# Substitutions in a minibinder against an arthropod sulfhydryl oxidase

Target sulfhydryl oxidase: MPGHSASDEDKPCRACSDFKTWAKKQNKVTFTSPNKQPSPRPKDCPLDKDEIGTATWGFLHSMASYYPKTPTNKQSEDMAKFFHIFAQFYPCEPCALDFQADLKKHPPRTESQDALAKWLCERHNTVNVKLGKPVFDCSKVHERWRDGWLDGSCD

Starting binder: MPYGDVLSEEEYRAILAALEAGGPSYAEARRRVRAARRRLLARGGEPSEREERALRLMRRFFRAIRRPWPQEDHLIFLVERIYHVLFQ

Structure prediction before any mutation:
């Protein structure tokens, strides 16, 4: 996944308890043309493909980082089913079809937290290569997604 | 040394031993980290950058140990980070 901006500004949820008032204000918003300049969109818009990908990898890696170290058979089966079902509904048809094919060749390794985390990192690298991005060193998957970097920068 | 009254080496080793002993002993580890946090807060004033880092790591430790499947190696890592930050 391409990294999200380090200065990501979280704003209060405009669609929470006061959505009707917020929606009334938005009726006057001018739509952006597809060929407009590369100015960033407001953060409360529908996610584009790159934003969905970034959010999805963040969720999946977090889930794998906290998966049981020694899962039960049921947990292992359910996690594998989750990935197969997830691949059917991913909101990018070419992406979803590619992931379904990749899952067939490389079924989820759900026998332990470490196996799942490494497996997911390897699948992430398959996507990175297709997008021309650097390959991530999967020996560092826990530093990146669970523990934080060893130099203390995530403290 | 400046934070030995917050978390002594003896208490640090006791926390690690409790985590290594397994899930039933995690309650002991949690109590000891909570005691260290109380001692750190009792020093008063605005926390230094080092103290803020230690407090953030302690908060992460409490979140991690309360999950349905706490990961022993992750808990040990966090305690080691807390000790390192306090004794840098």
């Amino acid at each position: 996944m391409p990294g999200h901006s380090a200065s990501d500004e979280d704003k209060p949820c405009r669609a929470c308890s006061d959505f009707k008032t917020w929606a009334k204000k938005q009726n006057k918003v001018t739509f952006t043309s597809p060929n407009k300049q590369p100015s960033p969109r407001p953060k409360d818009c529908p996610l584009d493909k790159d934003e969905i990908g970034t959010a999805t990898w963040g969720f999946l890696h977090s889930m794998a980082s906290y998966y049981p170290k020694t899962p039960t058979n049921k947990q292992s089966e359910d996690m594998a089913k989750f990935f197969h079902i997830f691949a059917q509904f991913y909101p990018c048809e070419p992406c979803a079809l590619d992931f379904q094919a990749d899952l067939k060749k490389h079924p989820p390794r759900t026998e332990s937290q470490d196996a799942l985390a490494k497996w997911l990192c390897e699948r992430h690298n398959t996507v990175n290569v297709k997008l021309g991005k650097p390959v991530f060193d999967c020996s560092k998957v826990h530093e990146r997604w669970r523990d934080g970097w060893l130099d203390g920068s995530c403290d | 040394m400046p934070y030995g009254d917050v978390l002594s080496e003896e208490e640090y080793r006791a926390i690690l031993a409790a985590l290594e002993a397994g899930g039933p002993s995690y309650a002991e580890a949690r109590r000891r980290v909570r005691a260290a946090r109380r001692r750190l807060l009792a020093r008063g004033g605005e926390p230094s950058e080092r103290e803020e880092r230690a407090l953030r790591l302690m908060r992460r430790f409490f979140r991690a140990i309360r999950r349905p499947w706490p990961q022993e190696d992750h808990l040990i890592f966090l305690v080691e980070r807390i000790y390192h930050v306090l004794f840098q």

All structures and binding outcomes below were computed, not measured.

## Contacts around the target's C-terminus

With tyrosine in place of Arg56 and phenylalanine in place of Val85 in the binder, predicted binding worsened. Arg56, in helix 3, had hydrogen-bonded to the backbone of the target's C-terminal Asp155, which Val85, in helix 4, only grazed. The mutant could not be placed reliably, so the starting design remained the current lead.

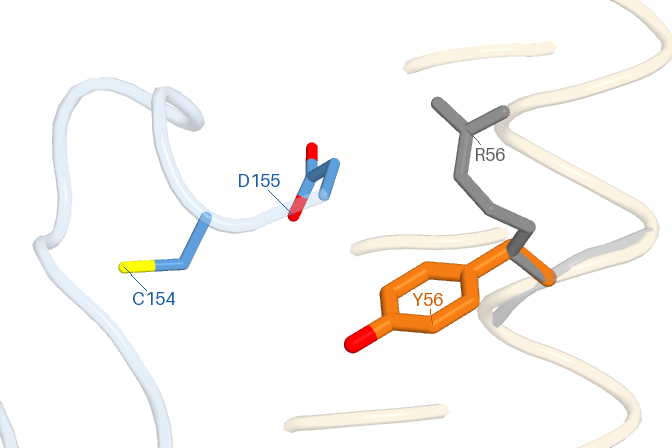
Tyrosine in place of Arg56, on the earlier pose, near target Cys154 and Asp155 (old side chain gray, new orange, target blue). In every panel, a dashed line is a polar contact in that particular model; only those that persist from model to model count as bonds in the text.

Per the model, alanine in place of Leu57 and tyrosine in place of Phe77 probably impaired recognition. Leu57 had rested against target Asp155 and Phe77 against target Asp147. No dependable pose emerged; either a shorter side chain or an added hydroxyl could have disturbed this packing.

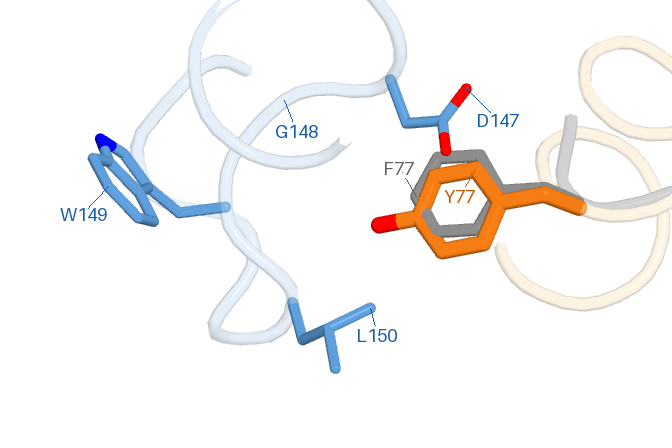
Tyrosine in place of Phe77, near target Asp147, Trp149 and Leu150.

Introducing glutamine in place of Asp73 and alanine in place of His74 gave looser predicted binding. In helix 4, Asp73 had formed salt bridges with target Lys69 and Arg146, while His74 lay against Arg146 and Asp147. The mutant lacked both the charge and the ring, and its position was unresolved.

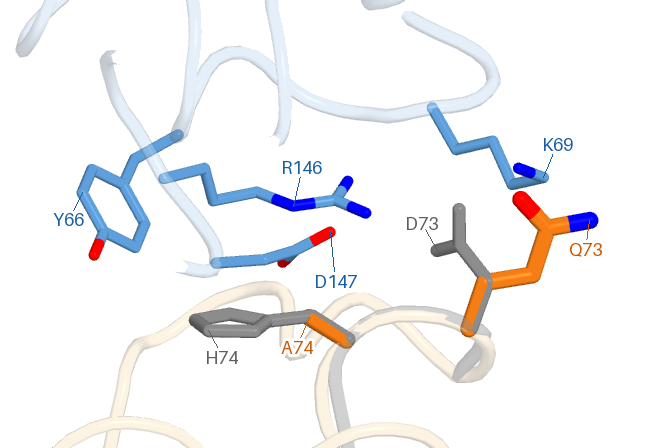
Glutamine in place of Asp73 and alanine in place of His74, on the earlier pose, near target Lys69, Arg146 and Asp147.

## The binder's loop and flanking helices

With leucine in place of Arg60 and glutamine in place of Arg67, the computed verdict was weaker binding. Arg60, in helix 3, had hydrogen-bonded to the backbone of target Asp147, and Arg67, in the loop, had leaned on target Tyr66. The new pose was uncertain, but a leucine side chain cannot donate that bond.

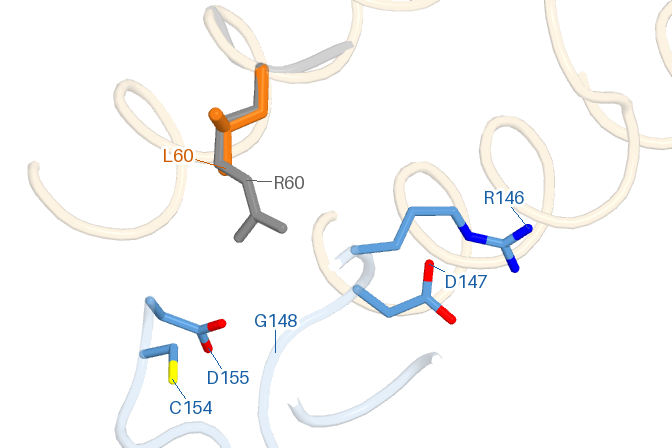
Leucine in place of Arg60, on the earlier pose, near target Asp147 and Asp155.

The model suggested that tryptophan in place of Arg60 and tyrosine in place of Arg67 hindered recognition. No credible pose was found. Rigid rings may have suited the contacts with target Asp147 and Tyr66 less well than flexible arginines, although neither substitution was tested alone.

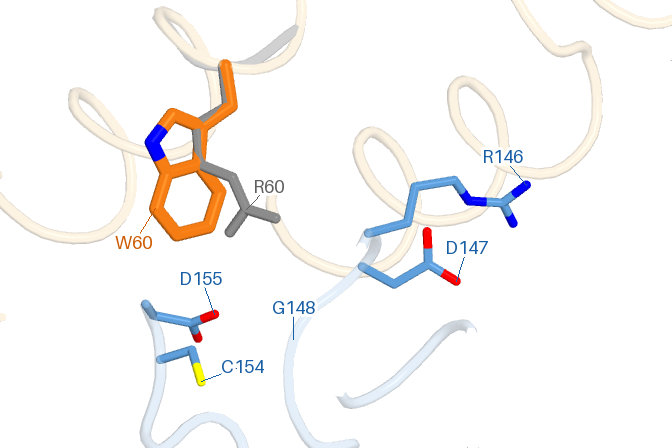
Tryptophan in place of Arg60, on the earlier pose, near target Asp147 and Asp155.

When serine was introduced in place of Arg67 and glutamate in place of His74, modelled binding loosened. The placement was again unreliable. Glutamate would put a negative charge where histidine had touched target Asp147, a possible repulsion that could not be separated from the change beside target Tyr66.

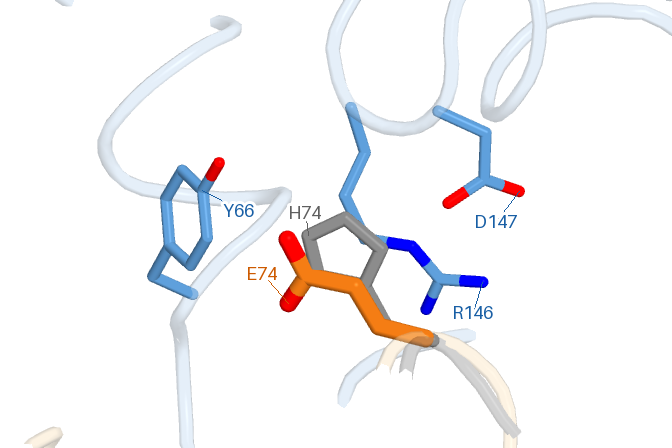
Glutamate in place of His74, on the earlier pose, near target Arg146 and Asp147.

For valine in place of Arg53 and serine in place of Gln71, predicted binding declined. Arg53, in helix 3, had formed a salt bridge with target Asp155, and Gln71, in the loop, a hydrogen bond to the backbone of target Tyr67. The pose was indeterminate, but valine cannot pair with a carboxylate.

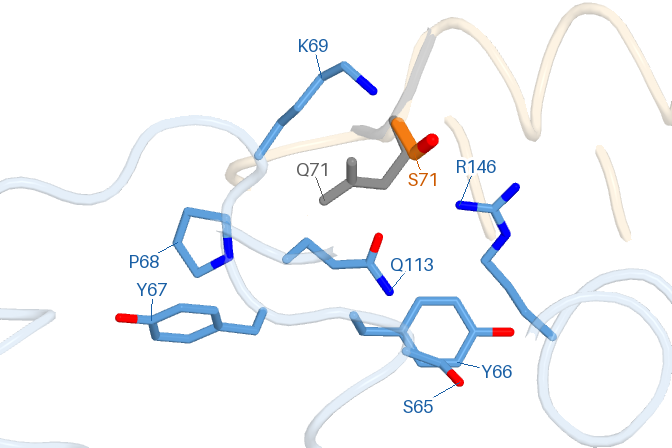
Serine in place of Gln71, on the earlier pose, near target Tyr67 and Lys69.

According to the model, glutamate in place of both Gln71 and Arg81 probably impaired recognition. Arg81, in helix 4, had also formed a salt bridge with target Asp155, so reversing its charge plausibly turned attraction into repulsion. The mutant had no trustworthy pose.

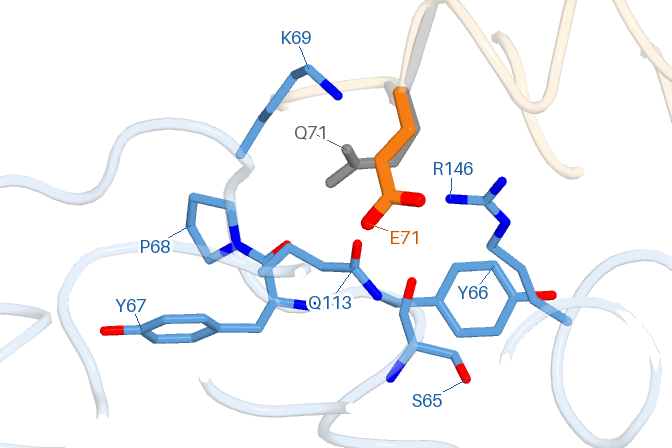
Glutamate in place of Gln71, on the earlier pose, near target Tyr67 and Lys69.

Introducing asparagine in place of Gln71 gave much tighter predicted binding. The shorter amide gave up the hydrogen bond to target Tyr67 and only brushed Lys69, Gln113 and Arg146. Binder Asp73 also lost its salt bridge with target Arg146 and came near the like-charged Asp114. These contacts did not explain the gain. The mutant became the current lead.

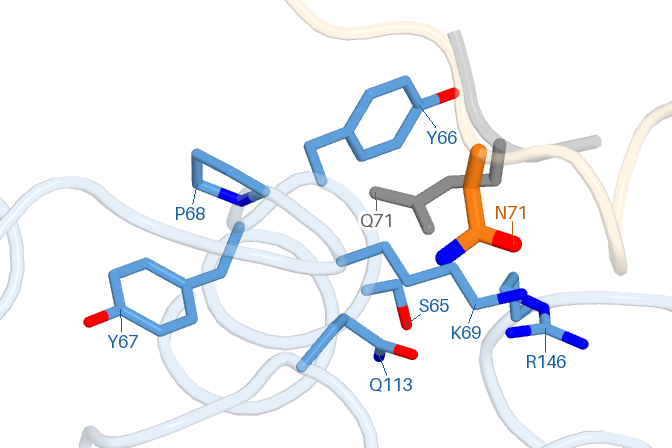
Asparagine in place of Gln71, near target Tyr67, Lys69, Gln113 and Arg146.

With lysine in place of Arg60 and methionine in place of His74, computed binding worsened sharply. In the current lead, Arg60 and His74 hydrogen-bonded to the backbone of target Asp147 and Arg146, respectively. The mutant could not be positioned with confidence. Lysine kept the charge but not arginine's branched hydrogen-bonding group, and methionine offered no side-chain donor; either may have mattered.

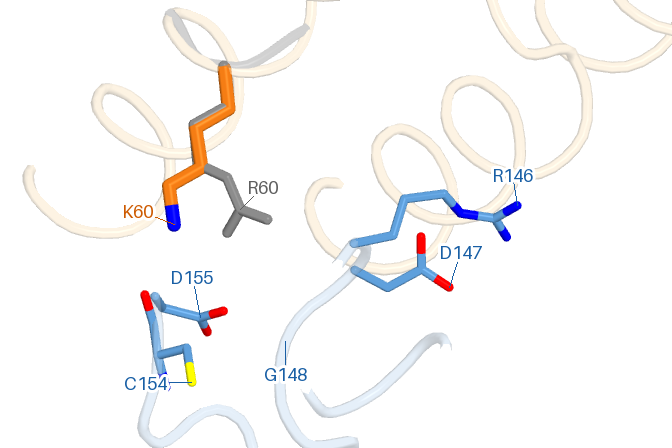
Lysine in place of Arg60, on the earlier pose, near target Arg146 and Asp147.

## The edge near target Tyr66 and outlying positions

Per the model, glutamate in place of Arg34 and alanine in place of Arg67 probably enhanced recognition. Position 34, in helix 2, had no persistent target contact before or after. Ala67 still packed against target Tyr66, suggesting that this contact did not need a long, charged side chain. The source of the gain was unclear, and both substitutions entered the current lead.

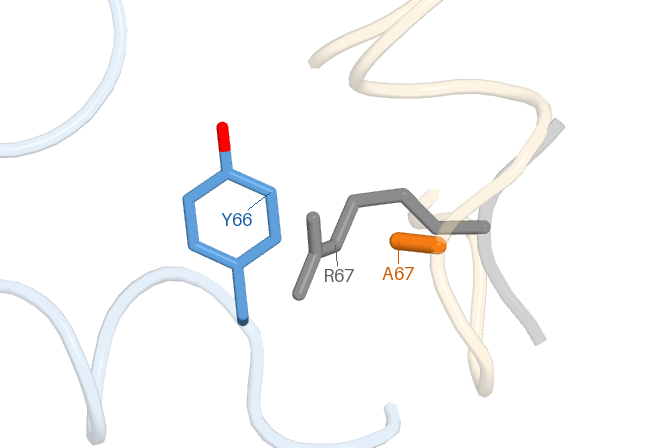
Alanine in place of Arg67, beside target Tyr66.

When arginine was introduced in place of Glu20 and glycine in place of Arg63, predicted binding tightened. Position 20, in helix 1, made no lasting target contact with either residue, and glycine in helix 3 gave up Arg63's glancing touch on target Tyr66. No new contact accounted for the improvement. Both were carried forward.

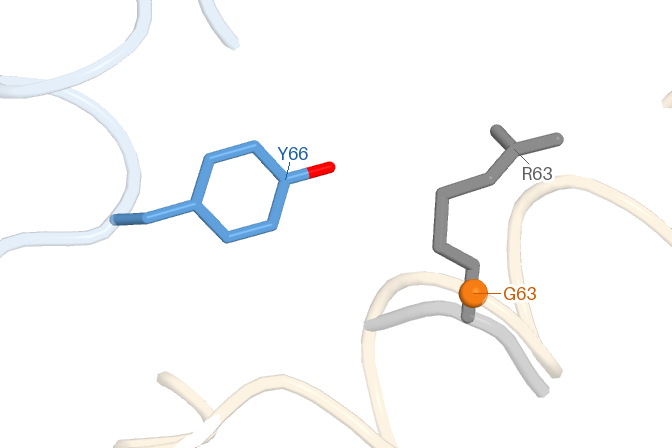
Glycine in place of Arg63, near target Tyr66.

## Residues facing target Asp155

For histidine in place of Arg53, the predicted verdict was weaker binding. Histidine still packed against target Asp155, but a hydrogen bond replaced the salt bridge. Binder Arg60 gained a salt bridge with Asp155, His74 exchanged its bond to the target's Arg146 backbone for one to Asp147, and Phe77 lost contact with target Leu150. This rearrangement apparently failed to compensate for losing arginine's charge and reach.

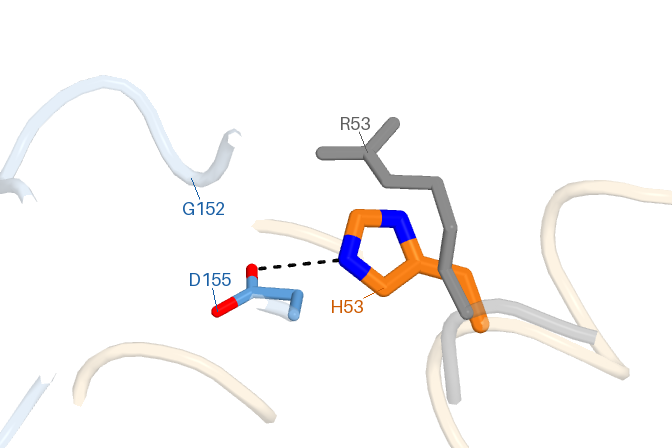
Histidine in place of Arg53, near target Gly152 and Asp155.

The model indicated that glutamine in place of Arg53 and tyrosine in place of Arg81 probably impaired recognition severely. Both arginines had formed salt bridges with target Asp155, which neutral side chains cannot do. No reliable pose remained, consistent with this acidic terminus needing positive partners.

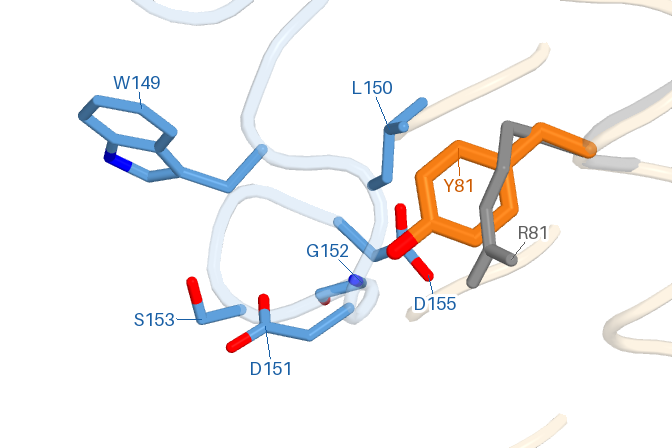
Tyrosine in place of Arg81, on the earlier pose, near target Leu150, Asp151 and Asp155.

Introducing histidine in place of Leu57 and lysine in place of Ala64 gave much looser predicted binding. His57 kept the packing against target Asp155 and added a hydrogen bond. Lys64, also in helix 3, packed against and hydrogen-bonded to target Tyr66, which alanine had scarcely reached, and binder Asp73 gained packing against target Lys69. These additions did not explain the loss, although stripping water from polar groups can cost more than new bonds repay.

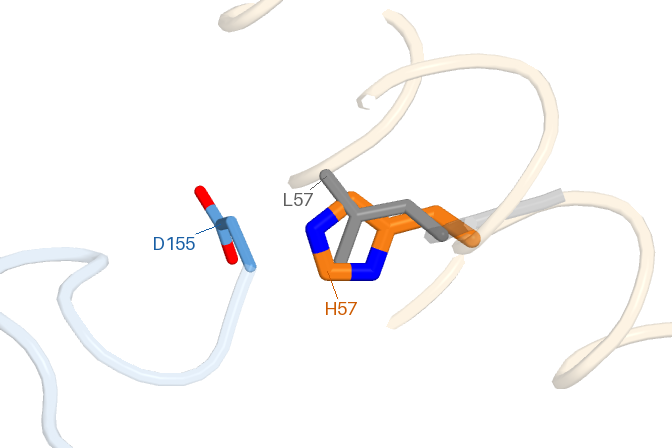
Histidine in place of Leu57, beside target Asp155.

## The resulting interface

The best design carried arginine in place of Glu20, glutamate in place of Arg34, glycine in place of Arg63, alanine in place of Arg67 and asparagine in place of Gln71. It had a confidently modelled interface and far better predicted binding than the starting design.

Final binder: MPYGDVLSEEEYRAILAALRAGGPSYAEARRRVEAARRRLLARGGEPSEREERALRLMRRFFGAIRAPWPNEDHLIFLVERIYHVLFQ

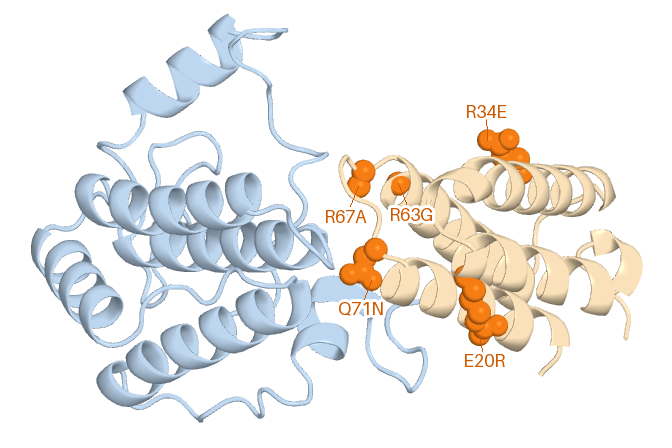
The final complex, with the target pale blue, the binder pale orange and side chains that differ from the start as orange spheres.

The predictions favored surrounding target Asp155 with binder Arg53 and Arg81 for salt bridges, Arg56 for a backbone hydrogen bond and Leu57 for packing. They favored Arg60 and His74 for bonding to the backbone of target Asp147 and Arg146, Phe77 against target Asp147 and Leu150, and acidic Asp73 opposite target Lys69. In the binder's loop, asparagine was preferred at position 71, alanine at 67 sufficed against target Tyr66, and the unvaried Trp69 lay against target Pro68.

The predictions disfavored neutralizing or reversing the charges facing target Asp155, replacing binder Arg60 or His74, and combining polar residues at binder positions 57 and 64. Most of this evidence came from paired substitutions, and only positions 53 and 71 were tested alone.